Target, the arginine repressor from Streptococcus: MEDALIMLKPVQNQVILKTLPGLTQSFGSILDSMQLVEITATVCGDDTCLIICKDNETAVKCFEHLCYYTPPFFFCNE

Starting antibody Fv: VH: QVQLVQSGAEVKKPGESVKVSCKASGYTYTGYKMHWVRQAPGQGLEWMGWILIYSGLKQYNEKFKGRVTITADKSTSTAYMELSSLRSEDTAVYYCARYTESGSYWGQGTTVTVSS VL: DIQMTQSPSSLSASVGDRVTITCKASQNILEFLAWYQQKPGKAPKLLISSATNLQSGVPSRFSGSGSGTDFTLTISSLQPEDFATYFCQQLLITPVTFGQGTKVEIK

The predicted pose of the binder on its target:
Amino acid sequence: MEDALIMLKPVQNQVILKTLPGLTQSFGSILDSMQLVEITATVCGDDTCLIICKDNETAVKCFEHLCYYTPPFFFCNE
Amino acid sequence: QVQLVQSGAEVKKPGESVKVSCKASGYTYTGYKMHWVRQAPGQGLEWMGWILIYSGLKQYNEKFKGRVTITADKSTSTAYMELSSLRSEDTAVYYCARYTESGSYWGQGTTVTVSS
Amino acid sequence: DIQMTQSPSSLSASVGDRVTITCKASQNILEFLAWYQQKPGKAPKLLISSATNLQSGVPSRFSGSGSGTDFTLTISSLQPEDFATYFCQQLLITPVTFGQGTKVEIK
Repeated sequence: MEDALIMLKPVQNQVILKTLPGLTQSFGSILDSMQLVEITATVCGDDTCLIICKDNETAVKCFEHLCYYTPPFFFCNE
Repeated sequence: QVQLVQSGAEVKKPGESVKVSCKASGYTYTGYKMHWVRQAPGQGLEWMGWILIYSGLKQYNEKFKGRVTITADKSTSTAYMELSSLRSEDTAVYYCARYTESGSYWGQGTTVTVSS
Repeated sequence: DIQMTQSPSSLSASVGDRVTITCKASQNILEFLAWYQQKPGKAPKLLISSATNLQSGVPSRFSGSGSGTDFTLTISSLQPEDFATYFCQQLLITPVTFGQGTKVEIK
């Protein structure tokens, strides 16, 4: 009955993107098309991407940009 | 159960402003965006913007930028949408909505009538 | 902005008919499309999420298919209570956009 949360959360110099299994590559492609300067690198598994920024302040800015552009149903875990 | 309860119907004159409220209950997480969507009589749905109730982070549809103000009161889990410089074309039912991966929740709608 | 083009704009059908409504996105929206039913004076009711996922309490005669840009809502055997307007919604990016709607009338 309970569906897995799709969410964004800033942690230190990173933004964690949790998705449903199988959607991670699609969102990775969307992230690449946005060409956000805040993103240094991404590491994606099956249901999680780690979005690496240069520092904590940049990660918060990245998180806000992603919340702004992500699908309307994403949980933005501030 | 998530419930979105909106304020009552409004009748306004051109040039005035209207402020519609949307109170969320039965939902403890404020990380989901609260959206505003309107529907003119006999017309389709039109997205106006969203707010994160807790932080106040928000986005507006450019079509309404300068006329729409979306705010929230996190202590009451209430979002507000204010539309200024009303025109007859703003006559519509205004909905708040919250989307999740698996569903959507809509307020009952608030009818705003703009007439001279 | 992503435009959603829905067809037909209206249709008339008999109870028991198979009804097909299409929605075309102006760009790839993956599977992030929802279908709604709306009756006069009521808020939209979600039927299908993520293009194919039937919502709890929605009759199994409703189904959704498609991905990318071309999406279809099917009612396999139309019932009297299915008289309503149906519309699609893309949920990939903001601004959130909707199809113009399809009015289904029962003969």

The site centers on the target's C-terminal stretch, P71 to E78, which includes three consecutive phenylalanines. Around it lie the N-terminal residues M1 to I6, a helical patch with L23, F27 and I30, and another running from F63 to Y68. In the starting design, VH covers C67, Y68, F75 and C76, VL reaches toward L23 and F27, and both chains meet over P72 and F73.

All structures and binding outcomes here are computational predictions, and none has been measured. Each mutant is built on and compared with the current lead, initially the starting design. Antibody residues are labelled VH or VL and numbered sequentially along each chain; unlabelled residues belong to the target.

What happens with T to F at position 94 of VL, in CDR-L3?

Result: The edit is computed to be strongly unfavorable. VL T94 only grazes Y68, and with phenylalanine the antibody can no longer be placed reliably on the target. The ring may be too large for this spot.

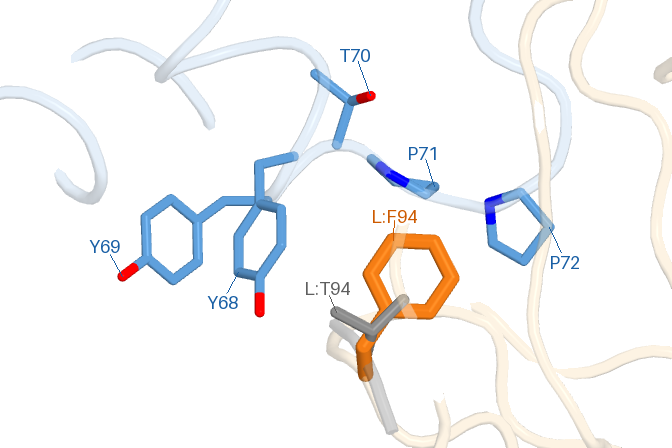
VL T94F beside Y68 to P72, with the old side chain in gray, the new one in orange and target residues in blue. Dashes in these pictures mark polar contacts in a single prediction; some don't hold up in repeat predictions, and the text doesn't count them.

How does L to E at position 52 of VH, in CDR-H2, fare?

Result: It is predicted to destabilize the complex severely. VH L52 rests against C76, whereas the glutamate mutant has no dependable binding mode. Burying a charge against cysteine, close to the acidic E78, is a plausible cause.

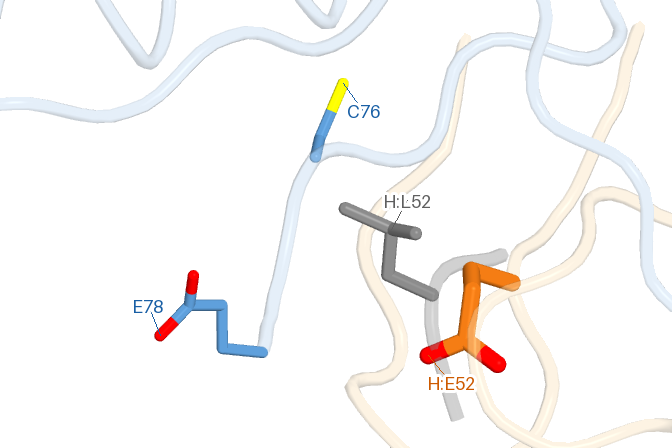
VH L52E with C76 and E78.

What about S to N at position 102 of VH, in CDR-H3?

Result: This edit is expected to enhance affinity, and the mutant becomes the current lead. The serine has no consistent partner, while the longer asparagine just reaches L5. Elsewhere, VL F32 loses touch with L23. These small shifts do not clearly explain the gain.

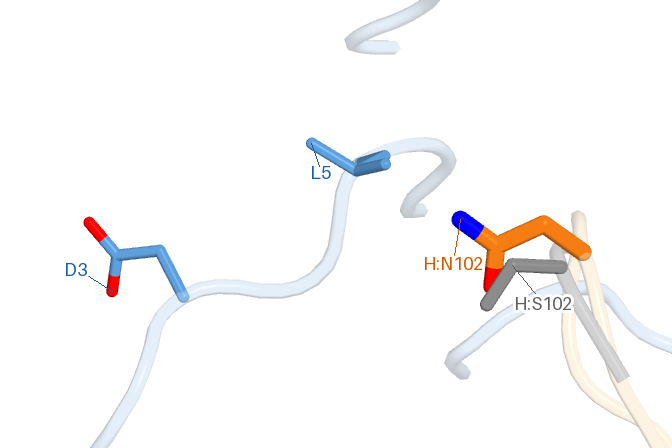
VH S102N with D3 and L5.

What comes of three VH edits together: S to L at position 55, E to L at position 101 and G to K at position 103?

Result: The trio is predicted to stabilize the complex, and all three carry forward. VH L55 trades the serine's hydrogen bond with E78 for packing against F63 and C67. VH L101 gives up the glutamate's hydrogen bond to the L5 backbone but still lies against L5, I6 and F73. VH position 103 has no stable contact either way. Matching leucines to oily surfaces probably helps, though no single edit can be credited.

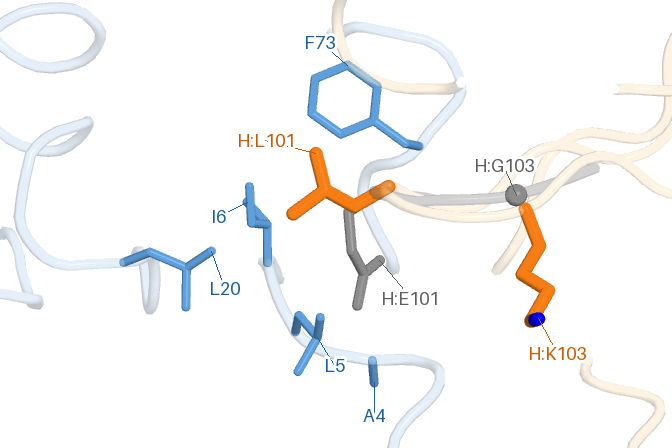
VH E101L and G103K with A4, L5, I6, L20 and F73.

How does the complex respond to L to M at position 92 of VL, in CDR-L3?

Result: The change is computed to be favorable and joins the current lead. The leucine merely brushes P71 and P72, while methionine settles against I30. Its longer, flexible side chain seems suited to reaching this hydrophobic helix residue.

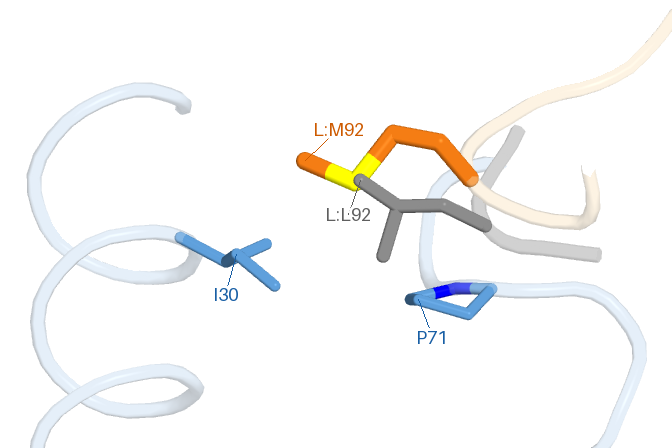
VL L92M with I30 and P71.

What does F to K at position 32 of VL, in CDR-L1, do?

Result: It is expected to reduce affinity sharply. VL F32 sits against both F27 and F73. Lysine keeps only F73, and VL M92 also loses I30. A charged, flexible chain is likely a poor substitute for a ring in this aromatic cluster.

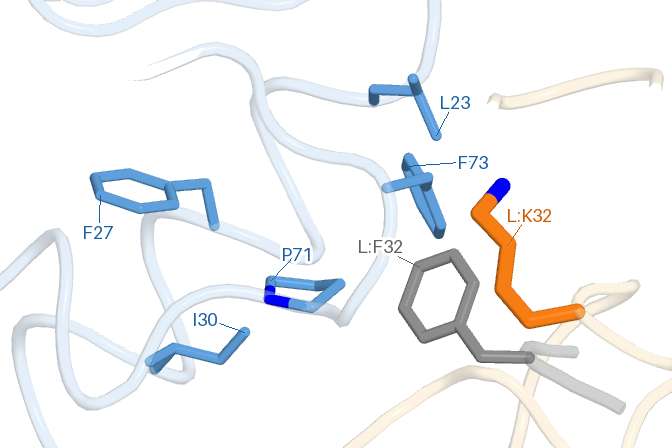
VL F32K with L23, F27, I30, P71 and F73.

What if L to V at position 57 of VH is combined with L to K at position 30 and T to R at position 94 of VL?

Result: The combination is computed to be highly unfavorable. The shorter VH V57 keeps Y68 but loses E64, and VL K30 gives up the leucine's contact with I30, only skimming S26. VL R94 gains packing against Y68 and Y69. Lost leucine packing or the added charges could be responsible.

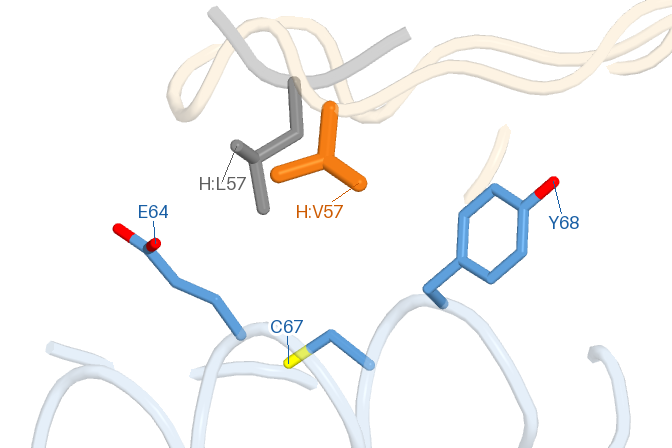
VH L57V with E64, C67 and Y68.

Where does L to Q at position 101 of VH lead?

Result: The complex is predicted to be greatly destabilized. Glutamine touches I6 and F73 just as leucine does, although VH Y105 loses a hydrogen bond to D3. The likely problem is a polar amide pressed against nonpolar side chains that offer it no hydrogen-bond partner.

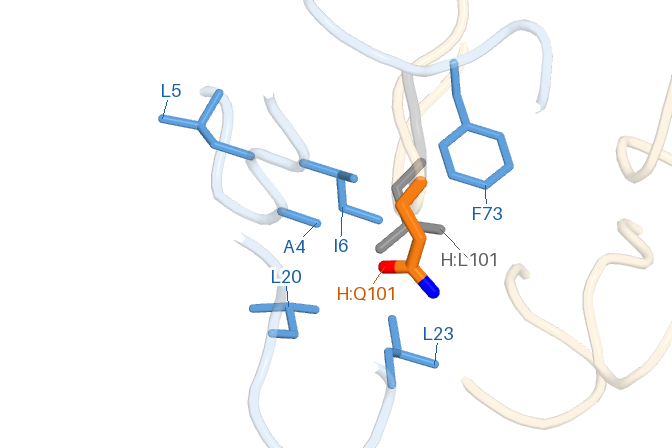
VH L101Q with A4, L5, I6, L20, L23 and F73.

And L to W at position 101 of VH?

Result: Tryptophan is expected to reduce affinity, though less than glutamine. It keeps I6 and F73 and extends to L20 and L23, while VL V96 loses P72. Touching more residues need not mean fitting better, and the bulky ring may disturb the packing nearby.

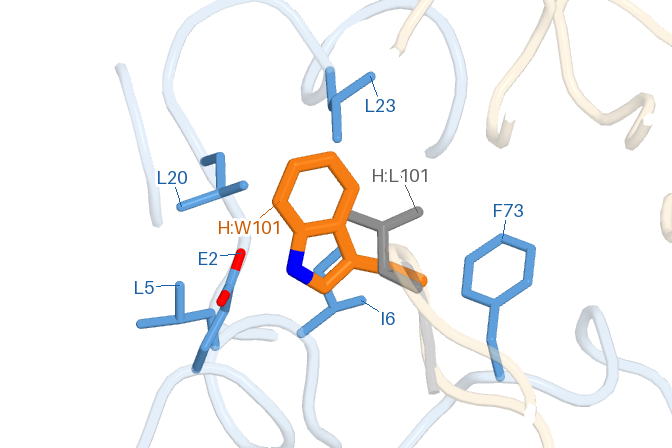
VH L101W with E2, L5, I6, L20, L23 and F73.

What is the effect of G to D at position 31 of VH, in CDR-H1?

Result: A large drop in affinity is predicted. VH G31 forms a backbone-to-backbone hydrogen bond with C76. Aspartate loses it and leans on F75 instead, so the cost may come from both the missing bond and a charge beside an aromatic ring.

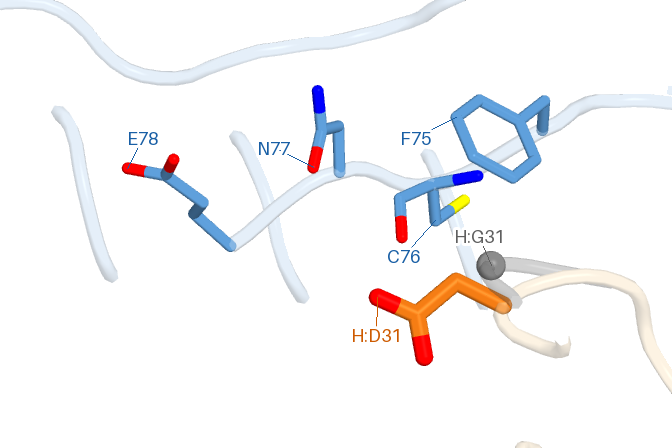
VH G31D with F75, C76, N77 and E78.

How about G to N at position 31 of VH?

Result: This is computed to be unfavorable, but less so than aspartate. Asparagine preserves the backbone bond, adds another hydrogen bond to the C76 backbone, and touches F75 and C76. Those contacts do not explain the loss; perhaps glycine allows a closer approach or an easier loop conformation.

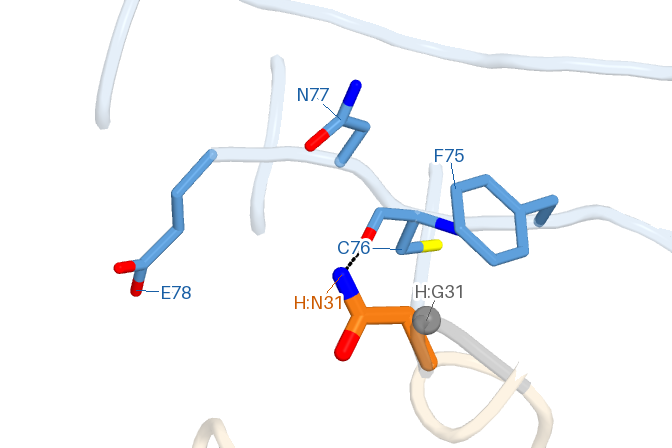
VH G31N with F75, C76, N77 and E78.

What follows from L to F at both positions 55 and 101 of VH, plus M to T at position 92 of VL?

Result: Together they are predicted to destabilize the complex. VH F55 adds E64 to its neighbors, and VH F101 adds A4, L20 and L23, including a backbone hydrogen bond with A4. VL T92, however, loses I30 and only grazes P71. That loss or the extra bulk may outweigh the gains.

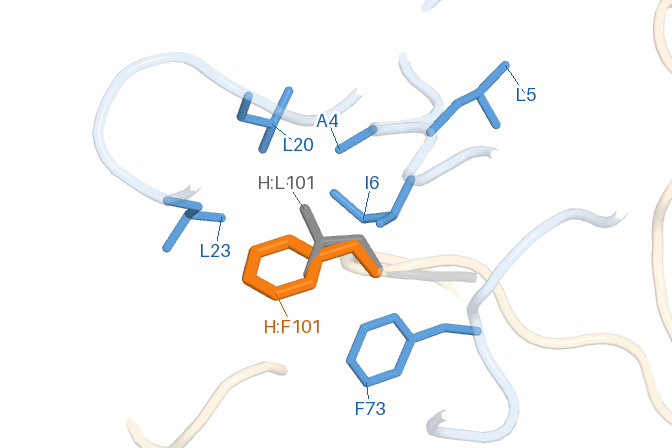
VH L101F with A4, L5, I6, L20, L23 and F73.

What happens with Y to V at position 27 of VH, in CDR-H1?

Result: Affinity is expected to stay essentially unchanged, and the current lead stands. Neither side chain makes lasting contact with the target. Hydrogen bonds to D3 shift from VH Y105 to VH T100 and VH N102, with no apparent net benefit.

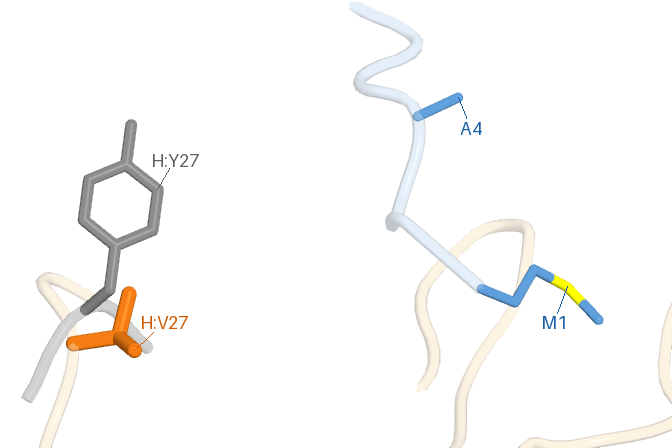
VH Y27V with M1 and A4.

How do L to I at position 52 and T to S at position 100 of VH fare alongside I to R at position 93 of VL?

Result: This set is computed to be favorable and becomes the current lead. VH I52 maintains the packing on C76. VH S100 hydrogen-bonds to D3, which threonine only rested against, and also touches F75. VL position 93 remains marginal, near P72. Elsewhere, VH Y29 gains L5 and the VH G31 backbone bonds to N77. A closer fit around D3 and F75 is plausible, but the edits cannot be judged separately.

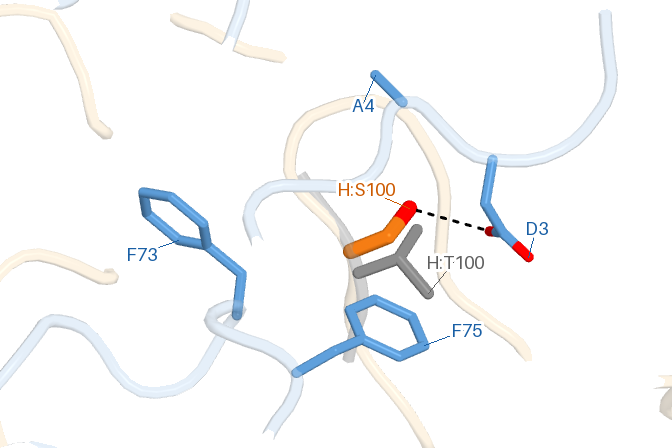
VH T100S with D3, A4, F73 and F75.

What about I to W at position 52 and S to V at position 100 of VH, with T to I at position 94 of VL?

Result: The mutant is predicted to be far less stable as a complex. No reliable arrangement emerges to replace the old contacts with C76, D3, F75 and P72. Valine lacks the hydroxyl that suits D3, and all three residues grow, so crowding may contribute.

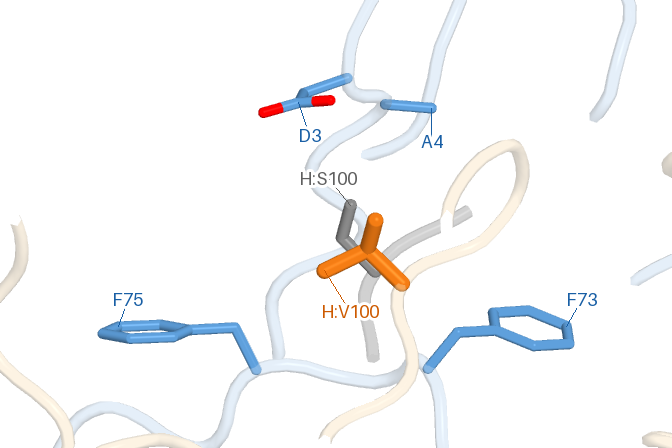
VH S100V with D3, A4, F73 and F75.

What comes of G to L at position 31 and Y to Q at position 105 of VH, with T to F at position 94 of VL?

Result: Affinity is expected to fall steeply, and the antibody's placement is again uncertain. VH Y105 only brushes D3 in the current lead, but VH G31 bonds to C76 and N77, and VL T94 sits against P72. VL F94 alone was already computed to be very unfavorable, so the other edits' effects are unclear.

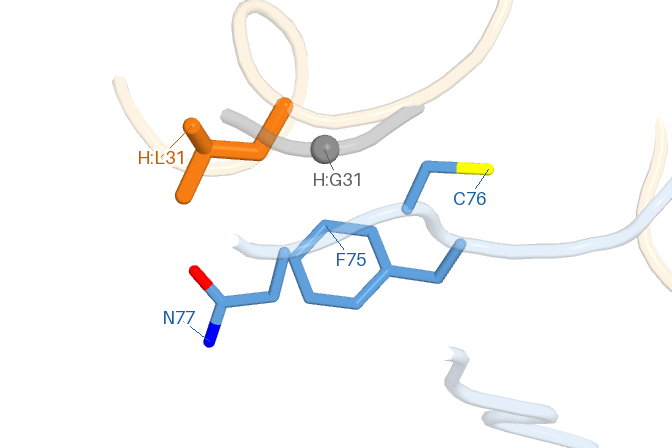
VH G31L with F75, C76 and N77.

How does the complex take Y to L at position 32 and Y to W at position 105 of VH, with L to I at position 91 of VL?

Result: These edits are computed to be strongly unfavorable. VH L32 still meets F75, though without an aromatic ring, and VH W105 stays peripheral to D3. VL I91 keeps F73 but loses P72, and the salt bridge from VH R98 to D3 disappears. Several small disruptions may add up.

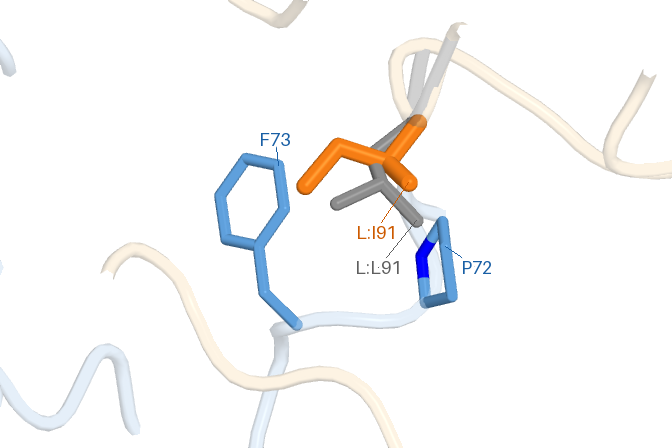
VL L91I with P72 and F73.

The best design overall carries VH I52, L55, S100, L101, N102 and K103, plus VL M92 and R93. It is predicted to bind much more strongly than the starting design, with a confidently modelled interface.

Final design: VH: QVQLVQSGAEVKKPGESVKVSCKASGYTYTGYKMHWVRQAPGQGLEWMGWIIIYLGLKQYNEKFKGRVTITADKSTSTAYMELSSLRSEDTAVYYCARYSLNKSYWGQGTTVTVSS VL: DIQMTQSPSSLSASVGDRVTITCKASQNILEFLAWYQQKPGKAPKLLISSATNLQSGVPSRFSGSGSGTDFTLTISSLQPEDFATYFCQQLMRTPVTFGQGTKVEIK

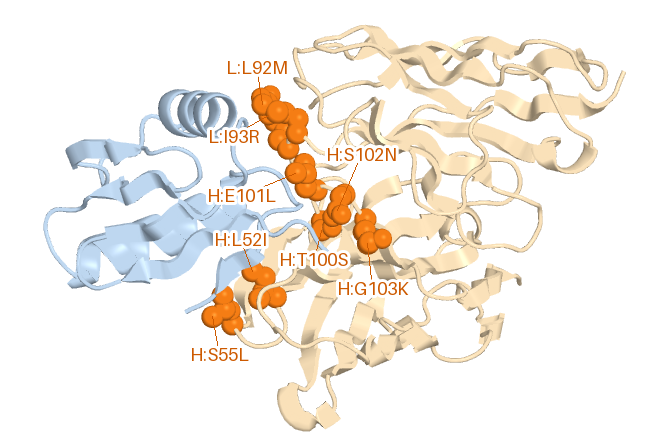
The final complex, with the target in pale blue, the antibody in pale orange and side chains that differ from the start as orange spheres.

For this target, the predictions favor well-fitted hydrophobic cover over P72, F73 and their neighbors: an aromatic ring at VL 32 against F27 and F73, leucine at VL 91, methionine at VL 92 reaching I30, and leucine at VH 101 against I6 and F73. In the best design, VH Y29 and VH Y32 cover F75, aliphatic side chains at VH 52 and VH 55 meet C76, and VH W50 and VH L57 lie along the helix around C67.

The favored polar contacts have specific partners. Glycine at VH 31 bonds through its backbone to C76 and N77, while VH R98, S100 and N102 engage D3 and the nearby backbone. The predictions argue against charged or polar replacements at VH 52, VH 101 and VL 32, any of the side chains tried at VH 31, and large rings at VH 101 or VL 94, even where a bigger residue touches more of the target.